# Editing a nanobody against a gammaproteobacterial RNA helicase

The target is an RNA helicase from Gammaproteobacteria, possibly a single domain of it.

Target sequence: MDPRLARMVLEAQKHGCVREAMIITSALSIQDPRERPMDKQQASDEKHRRFHDKESDFLAFVNLWNYLGEQQKALSSNQFRRQCRVDFLNYLRVREWQDIYTQLRQVVKELGIPVNSEPAEYREIHIALLTGLLSHIGMKDAEKQEYTGARNARFSIFPRLRVVQETTQVDHGC

Starting nanobody, numbered sequentially along the chain: DVQLQASGGGSVQAGGSLRLSCVASQNIEIIYNMGWYRQVPGSQRERVALIQGSKTYYAGSVEGRFTISRDNAKNSIYLQMNNLKPEDSAVYYCRAHYGEYYWGQGTQVTVSS

A model of the two together, with the target as the first chain:
């Protein structure tokens, strides 16, 4: 298991949010499934606003995951694929995300780490992820003798989270 | 911005029932994450019930007695509170997450012995 992933899961255990941590870390391993076509930017933004979190794009992935789980439970396979298209979501990337999550969940269970059955409060998820990210950044900096600010380090460690920059800036502006 | 209006609080004897309502002002999307919280003076606000889409979750102290429900056509959630106890007395707040957290004004629930 990737040591960065292991540390983040262990920190999430302290805050009762292992499930949410697995969702988020799995999302960091795929290309963002949210699509923003040039000719439909306003429509896609309106659909994706349902999942948006002003303070963290990490929490947006939790919201999106929960939504997708409900849609998949309610819809046939064909209907679910169509719903992804209506929601401006890349179906193949959603499937990849779910596959990675399943693999991670099996590893976490084999390690005997309990997975919370109730949704964690967003504050606890946020604290666990930021604390785990800062701890990982500090370790990485000490080993490699270089450190970037928390904002830049997030982009360096999670390069697929280009939307995190917008969430971070909104928090400062609001 | 989401505005939330909570109502339905009041005074009731132990063993009684109340139904709280919370209406959201937004007319665009299903507000996926909503819930009820309560606060006794001098204490932190605590989660009572949560609804995420079709899934519901309850604090252990209210499970089996309280039921959260959603009416998407009315942009509303409800909290049916049965078999009320004096320890359920609190200010009850509804909360929605839609880009950020939005809180309703509290509604007082008072349960007398």
């Amino acid at each position: 298991m990737d040591p960065r992933l292991a540390r983040m899961v262990l920190e999430a255990q302290k805050h009762g949010c292992v499930r949410e941590a697995m969702i988020i870390t799995s999302a960091l391993s795929i290309q963002d499934p949210r699509e923003r076509p040039m000719d439909k930017q306003q429509a896609s933004d309106e659909k994706h606003r349902r999942f948006h979190d002003k303070e963290s794009d990490f929490l947006a992935f939790v919201n999106l995951w929960n939504y997708l789980g409900e849609q998949q439970k309610a819809l046939s396979s064909n209907q679910f694929r169509r719903q992804c298209r209506v929601d401006f979501l890349n179906y193949l990337r959603v499937r990849e995300w779910q596959d990675i999550y399943t693999q991670l969940r099996q590893v976490v269970k084999e390690l005997g780490i309990p997975v919370n059955s109730e949704p964690a409060e967003y504050r606890e998820i946020h604290i666990a992820l930021l604390t785990g990210l800062l701890s990982h950044i500090g370790m990485k900096d000490a080993e490699k003798q270089e450190y970037t600010g928390a904002r830049n380090a997030r982009f360096s460690i999670f390069p697929r989270l280009r939307v995190v920059q917008e969430t971070t800036q909104v928090d400062h502006g609001c | 911005d989401v505005q939330l209006q909570a109502s339905g609080g009041g005074s009731v004897q132990a063993g009684g029932s109340l139904r709280l309502s919370c209406v959201a002002s937004q007319n665009i999307e299903i507000i996926y994450n909503m819930g009820w919280y309560r606060q006794v003076p001098g204490s932190q606000r605590e989660r009572v019930a949560l609804i995420q889409g079709s899934k519901t979750y309850y604090a252990g102290s209210v499970e089996g007695r309280f039921t959260i429900s959603r009416d998407n056509a009315k942009n509303s959630i409800y909290l049916q509170m049965n078999n009320l106890k004096p320890e359920d007395s609190a200010v009850y707040y509804c909360r929605a997450h839609y880009g950020e957290y939005y809180w309703g004004q509290g509604t007082q629930v008072t349960v007398s012995s």

Every structure and outcome here is a computed prediction, with no laboratory measurement behind it.

## Aromatic residues of CDR3 and CDR2

Once Y98→F is introduced into CDR3 of the starting design, the first incumbent, the predicted interaction with the target persists essentially unaltered. The tyrosine lies against the target's helical residues R49 and R50, whereas phenylalanine keeps only R49. The hydroxyl appears dispensable, but with nothing gained, the incumbent stays.

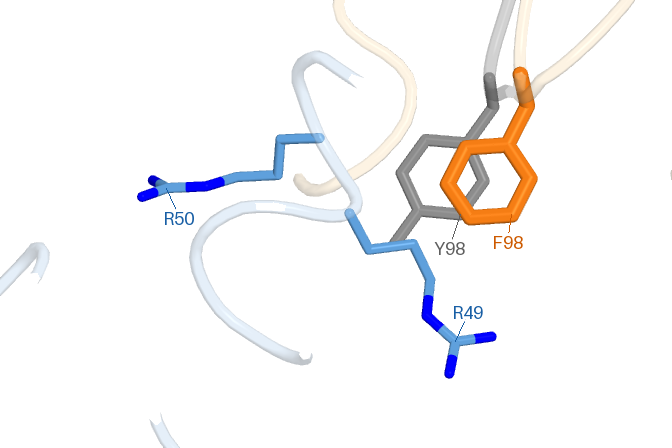
Y98→F beside the target's R49 and R50, with the old side chain in gray, the new one in orange and target residues in blue. Throughout, dashed lines are the polar contacts of just the one model drawn; the description keeps to bonds found in a majority of the models.

Relative to the incumbent, the mutant combining Y57→F in CDR2 with R95→I in CDR3 is predicted to bind about the same. F57 rests on the target's loop residues E118 and P119 as tyrosine does, while I95 gives up a salt bridge to the target's E121. Unless the effects cancel, neither the hydroxyl nor that bridge is essential here. Neither edit is kept.

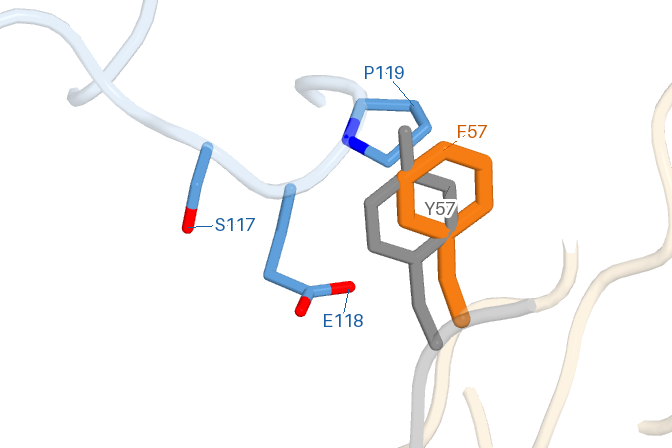
Y57→F beside the target's S117, E118 and P119.

## The CDR loops along the target's helices

I31→F, in CDR1, makes the nanobody a better predicted binder than the incumbent. Neither side chain touches the target consistently, so the contacts do not explain the gain. This mutant becomes the incumbent.

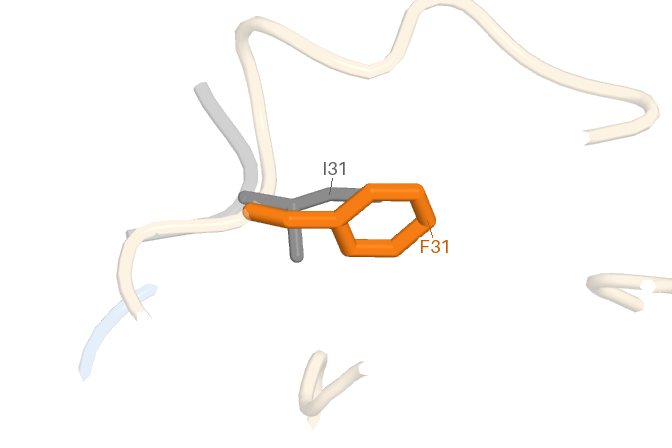
I31→F, with no target residue near enough to be drawn.

With Y101→A in CDR3, the binder is expected to end up binding worse. The tyrosine lies against the target's L59 and Y122, which alanine is too short to reach. The binder's R95 also loses its bridge to E121, although its G99 gains a backbone hydrogen bond to the target's R49. Removing a large ring from a hydrophobic patch is the likely cost, and Y101 stays.

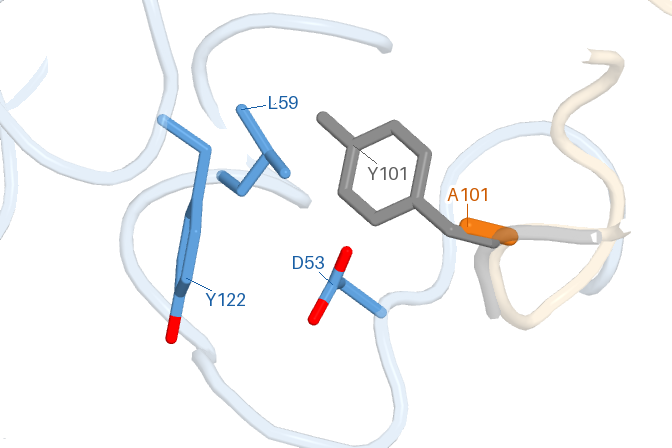
Y101→A near the target's D53, L59 and Y122.

When S54→A is introduced into CDR2 of the incumbent, predicted binding declines. Serine hydrogen-bonds to the target's E70, whereas alanine can do so only through its backbone. A small hydroxyl-bearing side chain seems to suit this exposed carboxylate, and the serine is retained.

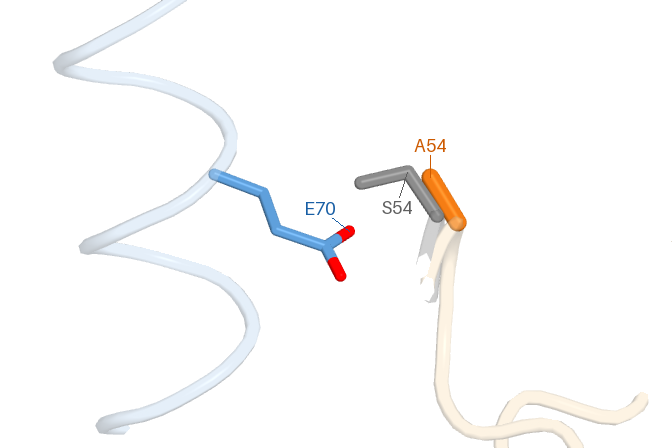
S54→A next to the target's E70.

When F31→I and Y32→F are introduced together into CDR1, modelled binding is improved. Position 31 returns to isoleucine, still without a lasting contact. F32 keeps the tyrosine's packing against the target's N66, Y67 and E70 but loses its hydrogen bond to the N66 backbone. This mutant differs from the starting design only at position 32, so the gain over that design belongs to Y32→F, although the contacts do not show why shedding the hydroxyl helps. It becomes the incumbent.

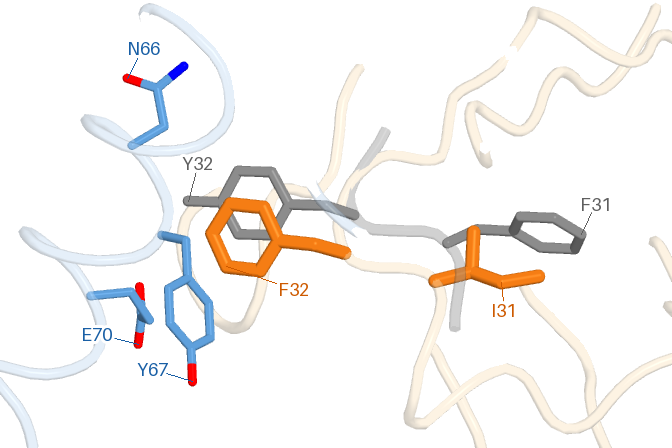
Y32→F and F31→I, with the target's N66, Y67 and E70.

Once F32→D is introduced, the predicted interaction strengthens. The residue gives up its packing on the target's N66, Y67 and E70 and forms a salt bridge with the target's R50, while the binder's N33 loses a hydrogen bond to the target's N63. Pairing with the arginine is apparently worth more than either aromatic ring on the helix. D32 is carried forward in the new incumbent.

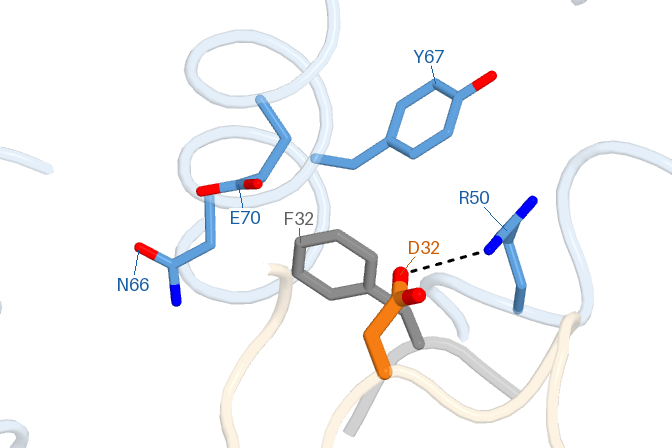
F32→D among the target's R50, N66, Y67 and E70.

## CDR2 and the target's P119 loop

Relative to the incumbent, the mutant carrying Y57→N and Y101→I is predicted to bind far worse. The edits remove the rings that meet the target's E118 and P119 at one site and its L59 and Y122 at another. No reliable binding arrangement emerges, so the new contacts are unknown and the blame cannot be divided. Both tyrosines stay.

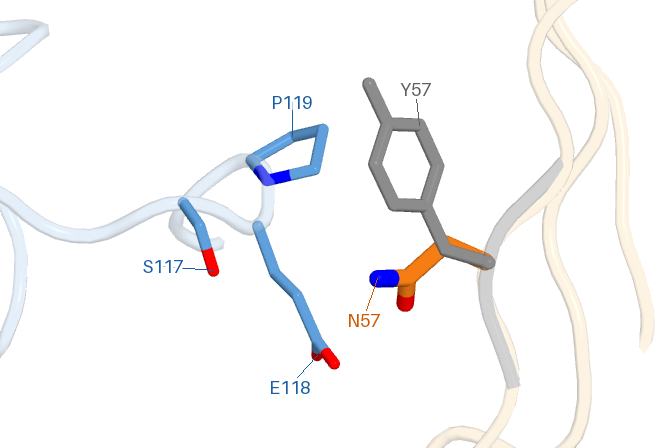
Y57→N laid onto the earlier design's pose, beside the target's S117, E118 and P119.

Y57→D alone makes the nanobody a much poorer predicted binder, and the model cannot place it with confidence. Aromatic rings pack well against proline, and aspartate both forfeits that surface on the target's P119 and would bring negative charge near its E118. Either effect could contribute, and the edit is dropped.

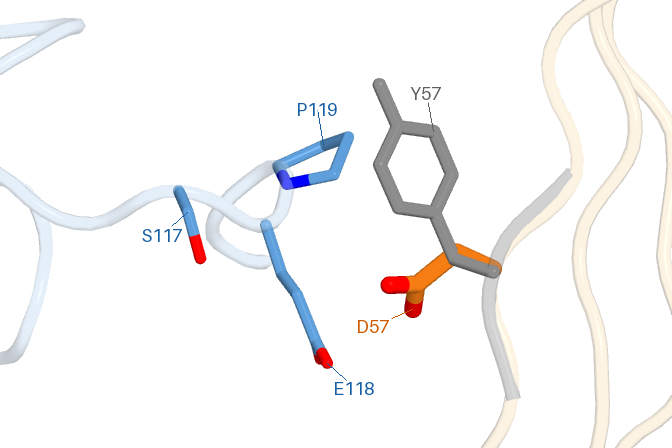
Y57→D superimposed on the earlier design's pose, with the target's S117, E118 and P119.

With L50→Y in CDR2 and G99→R in CDR3, the binder is expected to bind far worse. Y50 touches the target's P119 as leucine does. R99 keeps the backbone hydrogen bond to the target's K54 but presses against its R49, bringing like charges together. The binder's Y98 loses R49 and its Y101 loses L59, while its S54 gains a hydrogen bond to K73 and its H97 meets Y122. Repulsion and crowding in CDR3 are plausible causes, though Y50 may share responsibility. Neither edit is kept.

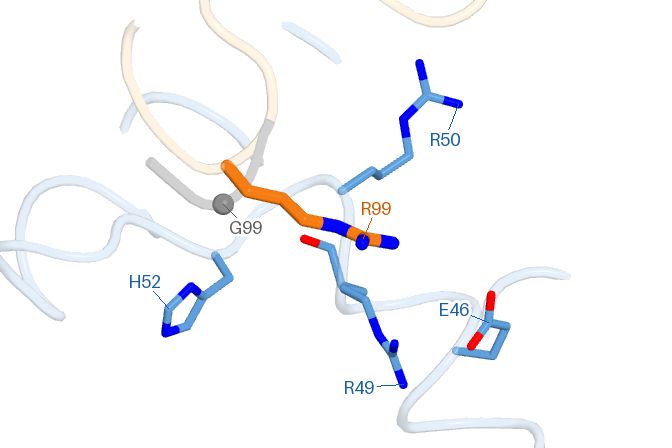
G99→R near the target's E46, R49, R50 and H52.

When K55→N and Y57→L are introduced into CDR2 of the incumbent, predicted binding declines steeply, leaving no dependable pose. K55 only grazes the target's E70, whereas Y57 covers its E118 and P119. The result fits a need for an aromatic ring at position 57 that leucine cannot meet, but the two edits are not separated. The incumbent stands.

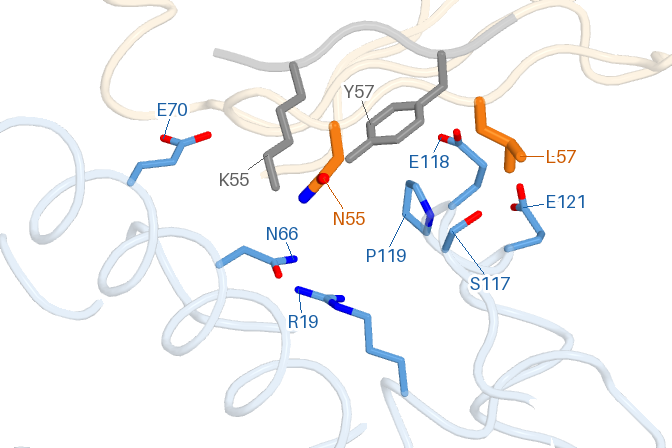
Y57→L and K55→N, with target residues including E70, E118 and P119.

## CDR3 around the target's R49 and K54

When E100→D is introduced into the incumbent, modelled binding is weakened. Glutamate lies along the target's K54, and aspartate keeps that contact and adds a salt bridge. However, the binder's H97, Y98 and Y101 lose their packing on D53, R49 and L59 respectively, which new contacts from its S54 to K73 and its H97 to Y122 evidently do not offset. The shorter side chain may pull CDR3 out of position, and E100 remains.

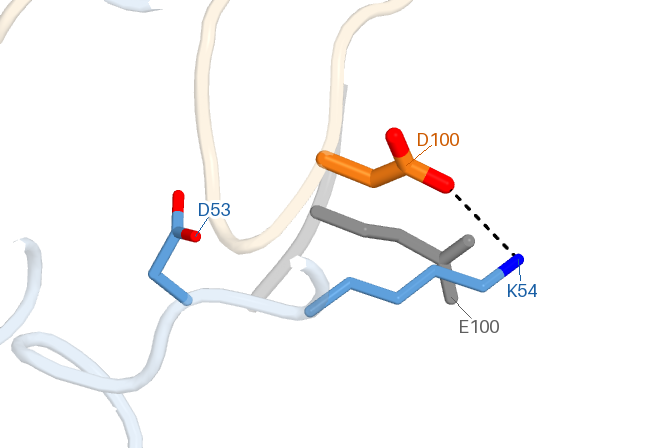
E100→D beside the target's D53 and K54.

Once Y102→D is introduced, the predicted interaction weakens. The tyrosine only brushes the target's R49, and aspartate makes no stable contact despite its complementary charge. The binder's R95 loses its bridge to E121, and its H97 and Y101 lose packing on D53 and L59, while its I30 gains contact with R50 and its Q52 with N66. These scattered shifts suggest that Y102 helps to position CDR3, and it is retained.

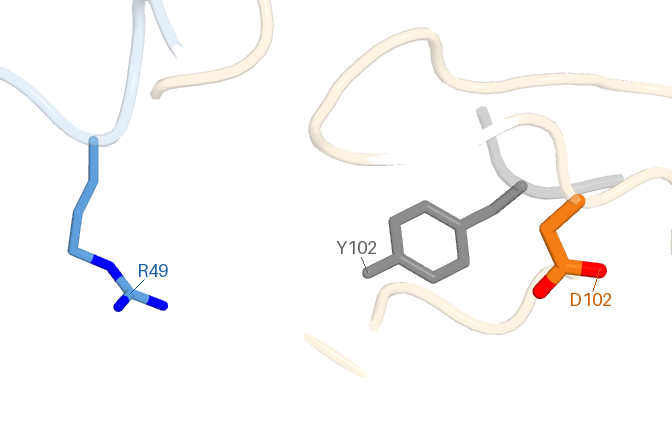
Y102→D next to the target's R49.

Relative to the incumbent, E100→I is predicted to bind far worse, with no trustworthy pose. A branched hydrophobic residue replaces a flexible acid beside the target's K54. Since aspartate also falls short, though by less, the site seems to favor both the charge and the length of glutamate. The edit is discarded.

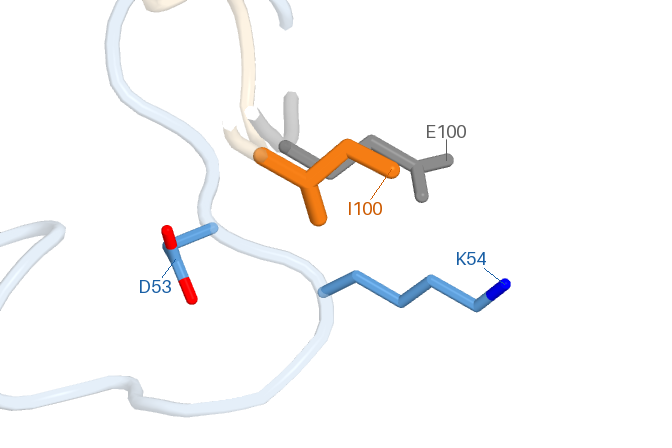
E100→I laid onto the earlier design's pose, beside the target's D53 and K54.

H97→N makes the nanobody a much poorer predicted binder, and its placement becomes uncertain. Histidine both hydrogen-bonds to the target's D53 and rests against it. Asparagine can also donate a hydrogen bond, so the ring's shape and reach probably matter. H97 stays.

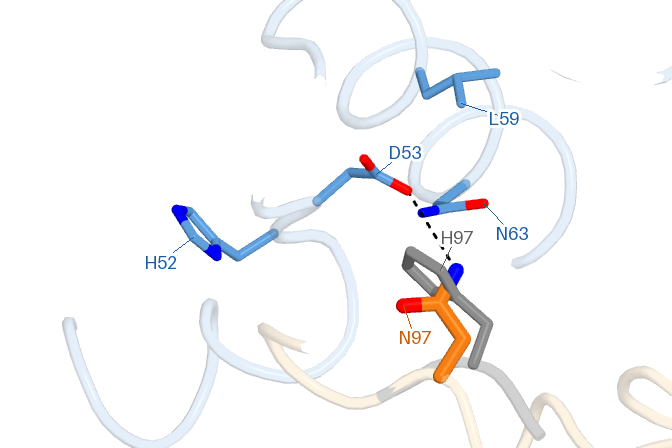
H97→N among the target's H52, D53, L59 and N63.

With G99→L, the binder is expected to bind far worse. Leucine preserves the backbone bond to the target's K54 and adds contact with its H52. Yet the binder's Y98 leaves R49 and R50, and its H97 shifts its packing from D53 to Y122, whose backbone now hydrogen-bonds with the binder's Y101. Arginine at position 99 also accompanies a displaced Y98, suggesting that bulk is a problem regardless of charge. Glycine is kept.

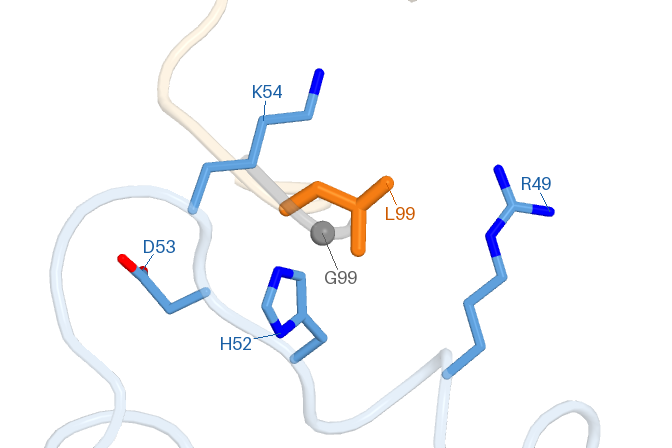
G99→L near the target's R49, H52, D53 and K54.

## CDR1 and CDR2 beside the target's R50 and E70

When M34→L is introduced into CDR1 of the incumbent, predicted binding improves. Neither residue makes a persistent target contact, but the binder's I30 gains a backbone hydrogen bond to the target's R50, and its S54 gains a hydrogen bond to K73. Position 34 usually faces a nanobody's core, so leucine may act by adjusting how the loops sit. This mutant becomes the incumbent.

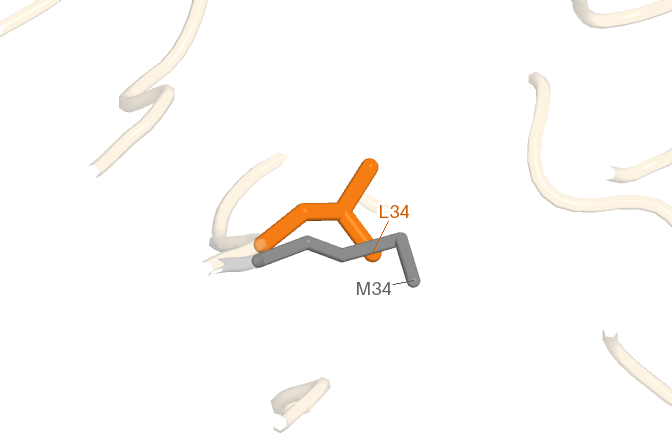
M34→L, with no target residue close enough to be shown.

When I30→W in CDR1 and G53→N in CDR2 are introduced together, modelled binding is weakened. W30 merely grazes the target's R50, without isoleucine's backbone bond. N53 lies against the target's N66 and E70, where glycine hardly reaches E70. Meanwhile the binder's S54 loses its backbone bond to E70 and its bond to K73, its K55 approaches the like-charged K73, and its Y101 leaves L59. Added bulk may displace the loops, but neither edit can be singled out, and neither is kept.

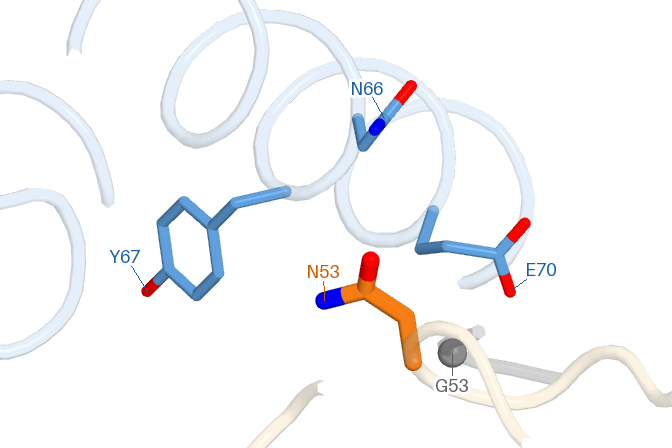
G53→N against the target's N66, Y67 and E70.

## What the target wants from a binder

The best design overall carries Y32→D and M34→L. It has a confidently modelled interface and is predicted to bind far better than the starting nanobody.

Final sequence: DVQLQASGGGSVQAGGSLRLSCVASQNIEIIDNLGWYRQVPGSQRERVALIQGSKTYYAGSVEGRFTISRDNAKNSIYLQMNNLKPEDSAVYYCRAHYGEYYWGQGTQVTVSS

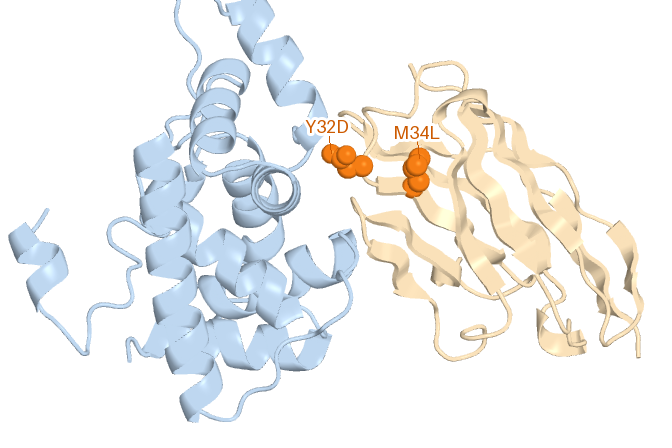
The whole final complex, with the target in pale blue, the binder in pale orange and side chains that differ from the start as orange spheres.

The predictions favor a binder with an acid at position 32 to pair with the target's R50, leucine behind the interface at 34, and serine at 54 to hydrogen-bond with the target's E70 and K73. They favor an aromatic ring at 57 over the target's E118 and P119, where phenylalanine appears to serve as well as tyrosine. The binder's framework residues Y37 and R47 hold the target's E121 in both the starting and final models, although neither is tested, while the bridge from its R95 appears less critical.

In CDR3, the predictions favor histidine at 97 against the target's D53, an aromatic residue at 98 against R49, glycine at 99 and glutamate at 100 beside K54, tyrosine at 101 over L59 and Y122, and tyrosine at 102 near R49. They disfavor bulk at 99, a shorter or hydrophobic residue at 100, and loss of the rings at 57, 97, 101 or 102. A new contact or salt bridge is best avoided when it costs CDR3 its existing packing.